The starting design was a 120-residue nanobody that sat against a mostly helical surface of an archaeal 50S ribosomal protein L29, using all three CDRs and part of its framework. The structures were modelled, so every effect on binding is a prediction rather than a measurement.

Target: MSKVRQHDPWSENTRLYNRKKSEIEDLFREVESEMKLQHLRYLERKENGSQKDKIRALLKYTRAKAVYDTLRWVAVERGAQHPLSSSFVNQSAPNNG

Starting nanobody: EVQLAESGGGLVEPGGSLRLSCAASGRIFSNYDLGWGRQAPGKQRELVATISSNGYASYVDSVKGRFTISRDNAKNTVYLQMNSLKPEDTAVYYCNAYNFYDPDQASPSWGQGTQVTVSS

Here is the predicted structure of the unmutated complex.
Amino acid sequence: MSKVRQHDPWSENTRLYNRKKSEIEDLFREVESEMKLQHLRYLERKENGSQKDKIRALLKYTRAKAVYDTLRWVAVERGAQHPLSSSFVNQSAPNNG
Amino acid sequence: EVQLAESGGGLVEPGGSLRLSCAASGRIFSNYDLGWGRQAPGKQRELVATISSNGYASYVDSVKGRFTISRDNAKNTVYLQMNSLKPEDTAVYYCNAYNFYDPDQASPSWGQGTQVTVSS
């Protein structure tokens, strides 16, 4: 079976359209709140010792933070750090700063 | 430091409602994310709801649609409206305050708690 090869979306003008400012702001607020909630859950579970729940909160936090950092870089903050730039390089201990 | 005082707990029948209040003092209230956690006997404290400094609310799945968090910055107060209460909601409810962006705050501030008991 032969599939029709999909075009690279970046070779088309699909990225010339911008989301409305209100839509970006709504998503940013939602993901910021999720990021902070899951970070707080992680802090609570880290002190209380439920490792399964701690890892779950950390994964949800990390996912939300990635979206948050992307939105800051793309639309919200001039000079925001690139979203793939990470403090995990050169860390000698677990840290979630 | 922010100091937190909860009130509004009590005994209520299943299906009933309660409104919890938490007064904050000692610091600028508007800079904090506020929230509620609860701890049932023999269990870990769990987060229930948060409301950001700009008013965006977030809930854990078990209370979505039943609980509503709100804040009144003029009164330095956060509220939790609890509707359709179930026996599994029985717990001590604690409010919290946390500024995620403050490098000097390593963990949230918690109040002393208010007891909510849902029993027939």

With each chain numbered sequentially, CDR3 placed Y98 against target L40 and L43, F100 against M35, K36, H39 and Y61, and P108 against L40, while its Y101 hydrogen-bonded to target E32 and Y68. D33 in CDR1 formed a salt bridge with target K36, and Y56 in CDR2 lay across target R29, E30 and S33. From the framework, L47 touched target L37, L40 and R41, R45 and W110 engaged target E44, and Q44 reached the backbone of target N48.

The first swap, Y98→R in CDR3, was predicted to be deleterious. The tyrosine had rested on target L40 and L43, and the mutant could not be placed reliably. A charged guanidinium is probably a poor partner for leucines.

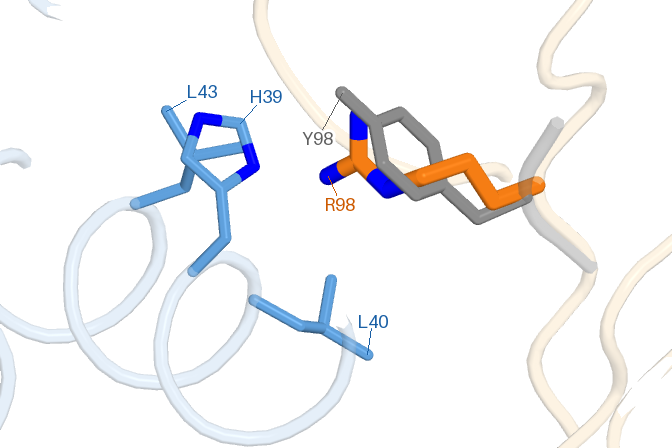
Y98→R overlaid on the parent pose, with the old side chain in gray, the new one in orange and target H39, L40 and L43 in blue. Dashes in these pictures mark polar contacts in a single prediction; the text follows the consensus of the predictions, so the two can differ.

F100→L, also in CDR3, gave a poorer predicted binder. No dependable pose emerged, but leucine, though hydrophobic, may lack the broad face with which phenylalanine spanned target M35, K36, H39 and Y61.

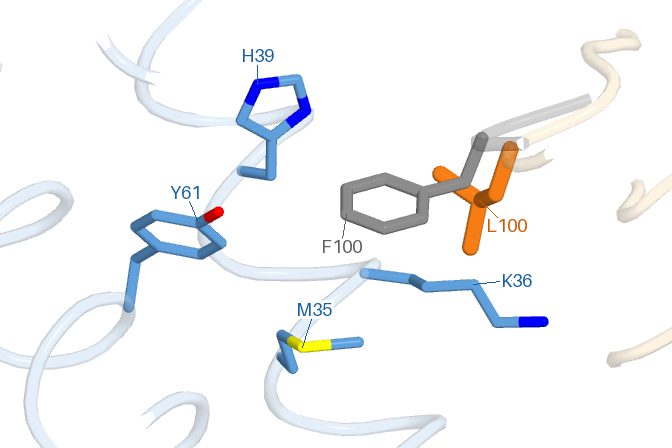
F100→L on the parent pose, beside target M35, K36, H39 and Y61.

F100→N was computed to be unfavorable, and its binding mode was uncertain. A short polar amide would presumably cover little of the same surface and be costly to take out of water.

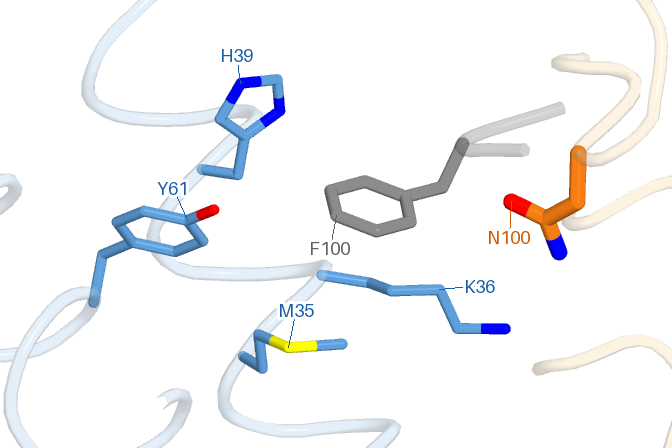
F100→N on the parent pose, with target M35, K36, H39 and Y61.

At the next position, Y101→R was predicted to destabilize the complex. Arginine might in principle have paired with target E32, but no convincing arrangement replaced the tyrosine's hydrogen bonds to E32 and Y68. Complementary charge alone was apparently insufficient.

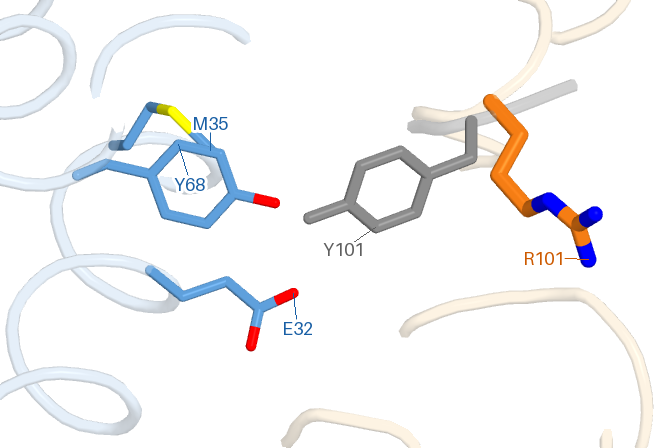
Y101→R overlaid on the parent, near target E32, M35 and Y68.

Y101→I was inferior by the score. Its placement was unresolved, though an isoleucine side chain cannot hydrogen-bond to target E32 or Y68, which may account for the loss.

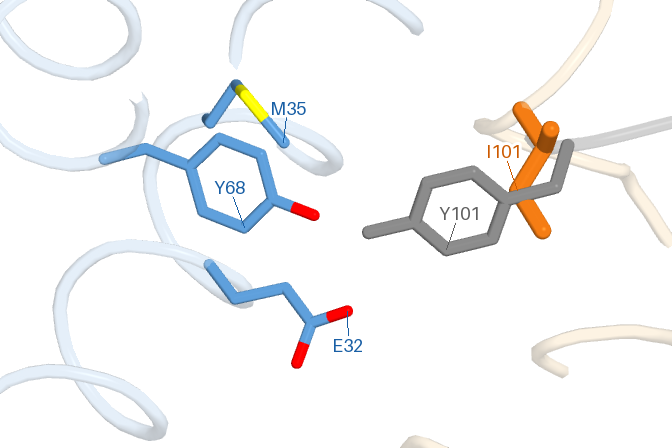
Y101→I overlaid on the parent, with target E32, M35 and Y68.

In CDR2, Y56→Q was predicted to be neutral. Glutamine still lay against target R29 and E30 but let go of S33, which picked up a hydrogen bond from binder S52. The ring seemed dispensable here, but the swap was not kept.

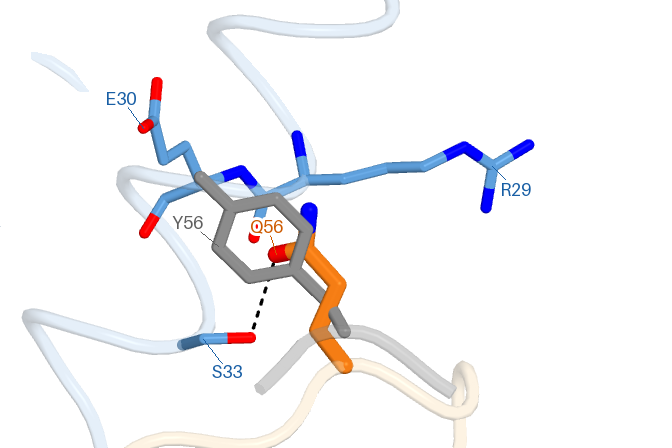
Y56→Q beside target R29, E30 and S33.

Y98→I was a poorer predicted binder than the parent sequence, still the starting design. Isoleucine should suit target L40 and L43 chemically, yet the mutant had no well-defined pose, suggesting that tyrosine's reach or flat shape mattered too.

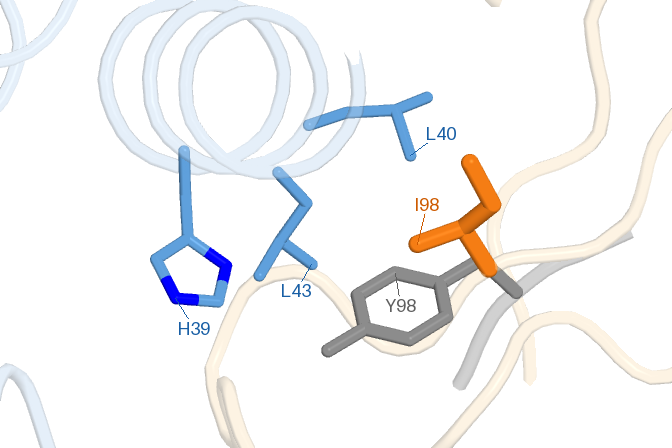
Y98→I on the parent pose, near target H39, L40 and L43.

F100→Y was predicted to be beneficial, and this mutant became the parent sequence. The ring kept its contacts with target M35, K36, H39 and Y61, and the added hydroxyl hydrogen-bonded to Y61. Elsewhere, binder T50 settled against target L37 and binder S52 bonded to target S33. The likely advantage was a new polar interaction at no cost in aromatic packing.

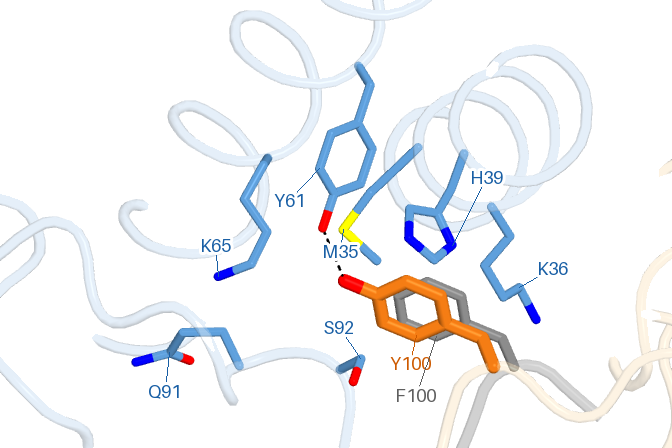
F100→Y among target M35, K36, H39, Y61 and K65.

S52→G in CDR2 left the score essentially unchanged and was not carried forward. The hydrogen bond to target S33 disappeared, as did the contact of binder T50 with target L37, while binder Y101 came to rest on target K36. Either the serine's bond was worth little or these changes offset one another.

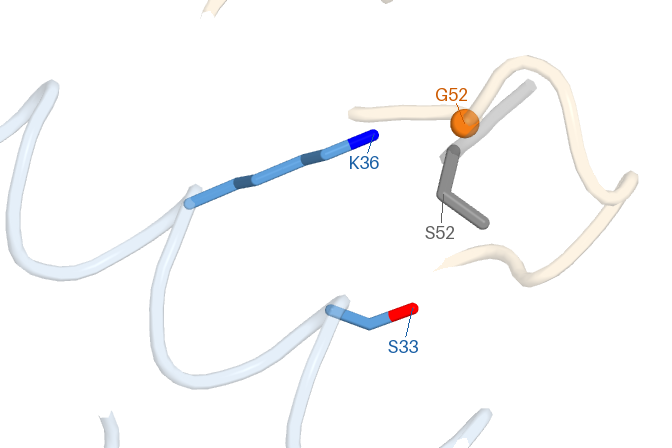
S52→G next to target S33 and K36.

Y101→K was predicted to be strongly deleterious. The tyrosine had leaned on target E32 while bonding to it and to Y68, and the mutant's pose was unreliable. As with arginine, a flexible cation seemed no substitute for a hydroxyl held on a rigid ring.

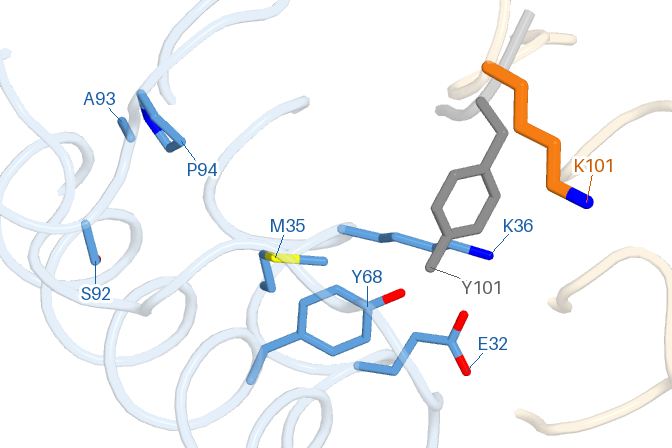
Y101→K with target E32, M35, K36 and Y68.

In CDR1, D33→W was predicted to destabilize the complex severely. The swap removed the carboxylate that paired with target K36 and introduced a bulky indole. Lost charge and crowding are both plausible causes, and this mutant, which had no trustworthy pose, could not separate them.

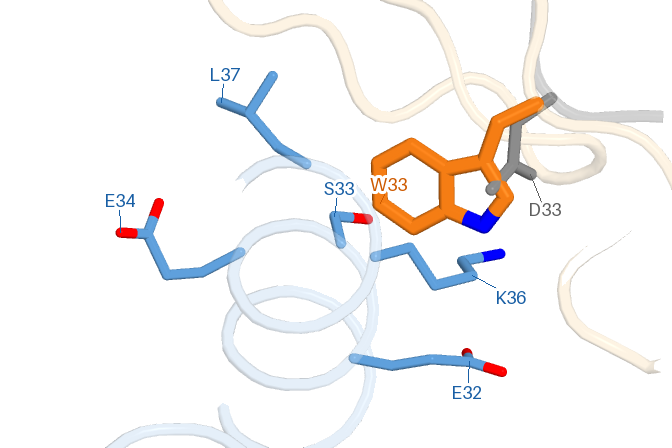
D33→W on the parent pose, facing target E32, S33, E34, K36 and L37.

Y100→S was far inferior by the score. The complex was poorly defined, but serine is presumably too short either to cover target M35, K36 and H39 or to deliver its hydroxyl to Y61.

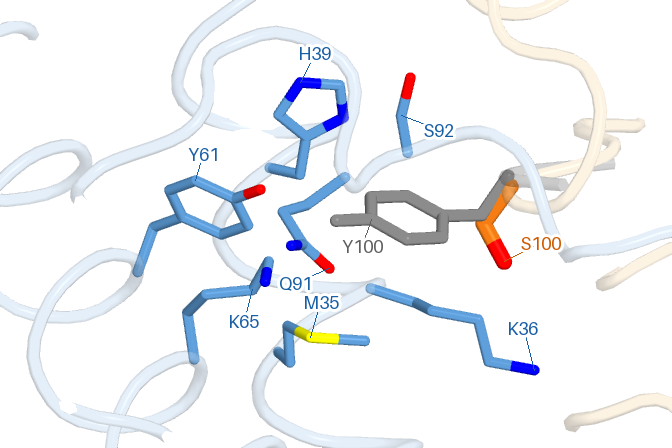
Y100→S overlaid on the parent, among target M35, K36, H39 and Y61.

Y98→M was computed to be highly unfavorable. In this parent sequence, Y98 hydrogen-bonded to target H39 and lay against L43, whereas the mutant found no settled position. With the arginine and isoleucine results, this suggested that neither length nor hydrophobicity could replace the phenol.

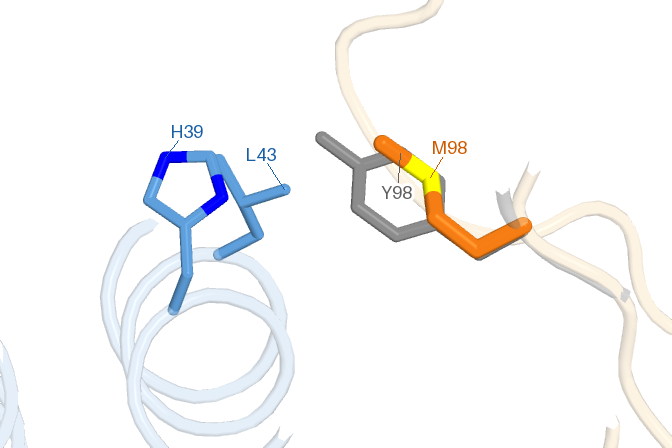
Y98→M on the parent pose, beside target H39 and L43.

S58→I in CDR2 was predicted to stabilize the complex and joined Y100 in the parent sequence. Serine had only grazed target L37, but isoleucine fitted against S33, E34 and L37, probably burying more of that helix. Binder S52 also drew against target S33 and bonded to K36, and binder Y56 bonded to target E30, although binder T50 lost its packing with target L37.

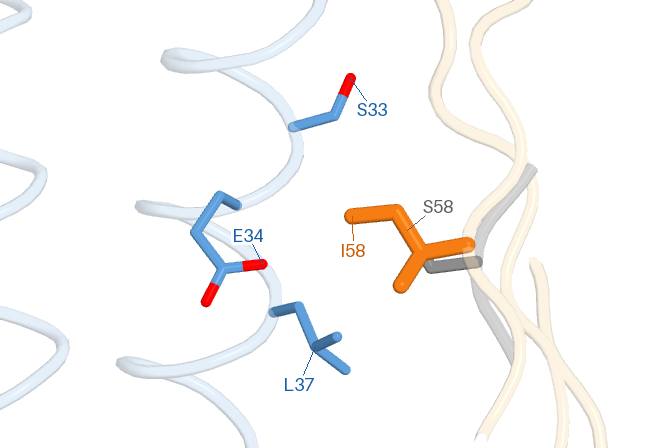
S58→I against target S33, E34 and L37.

Y101→S gave a much poorer predicted binder. No reliable geometry was obtained, but a hydroxyl so close to the backbone probably could not reach target E32 and Y68 as the tyrosine's had.

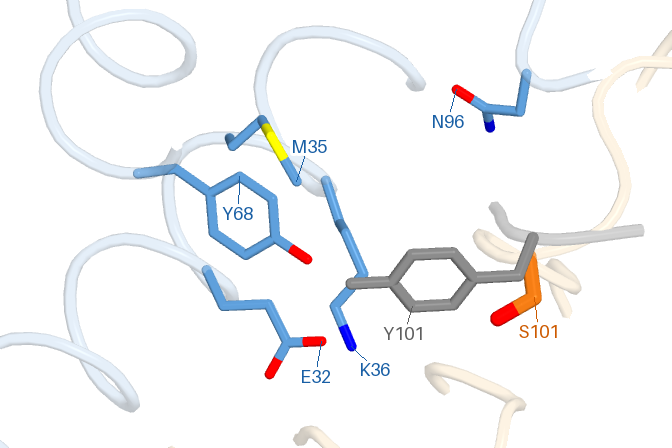
Y101→S overlaid on the parent, near target E32, M35, K36 and Y68.

T50→F in CDR2 was computed to be favorable and was kept. Where threonine had just brushed target L37, the phenyl ring spread over S33, K36, L37 and L40, apparently filling underused space. Binder S53 gained a hydrogen bond to target K36, binder Y101 packed against the same lysine, and binder Y98 traded its hydrogen bond with target H39 for packing.

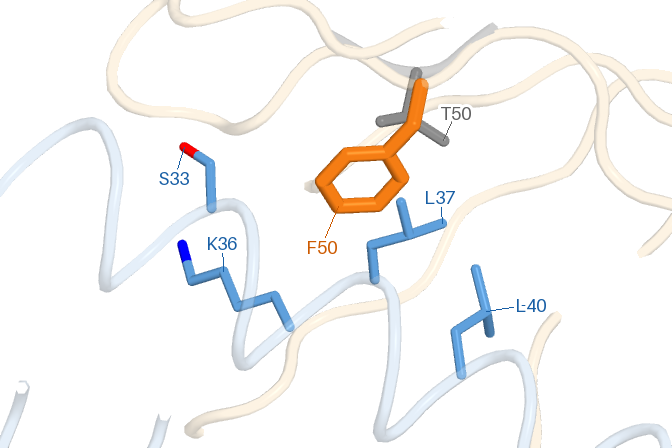
T50→F with target S33, K36, L37 and L40.

The best design thus combined F100→Y, S58→I and T50→F. It was a far better predicted binder than the start, though its interface was modelled with only moderate confidence.

Final nanobody: EVQLAESGGGLVEPGGSLRLSCAASGRIFSNYDLGWGRQAPGKQRELVAFISSNGYAIYVDSVKGRFTISRDNAKNTVYLQMNSLKPEDTAVYYCNAYNYYDPDQASPSWGQGTQVTVSS

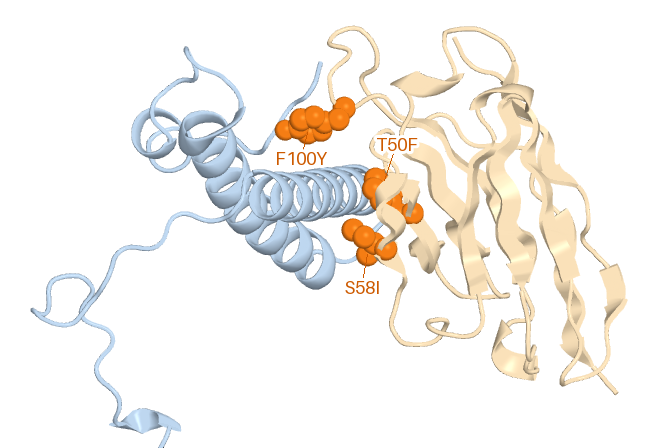
The whole final complex, with the target in pale blue, the binder in pale orange and the changed side chains F50, I58 and Y100 as orange spheres.

For this target, the predictions favored broad coverage of the helical face from E32 to L43, led by tyrosines in CDR3: Y98 against target H39, L40 and L43, Y100 with its hydroxyl reaching target Y61, and Y101 bridging target E32 and Y68. They also favored larger nonpolar side chains where small polar ones had scarcely reached target L37, namely an aromatic at binder position 50 and a branched aliphatic at 58. A small acid at binder position 33 suited target K36, and the untested framework contacts with target L40 and E44 persisted in the final design. Binder positions 52 and 56 each tolerated the one swap tried. The changes to avoid, by these predictions, were trading the CDR3 rings for aliphatic, small polar or positively charged side chains, and replacing binder D33 with something as bulky as tryptophan.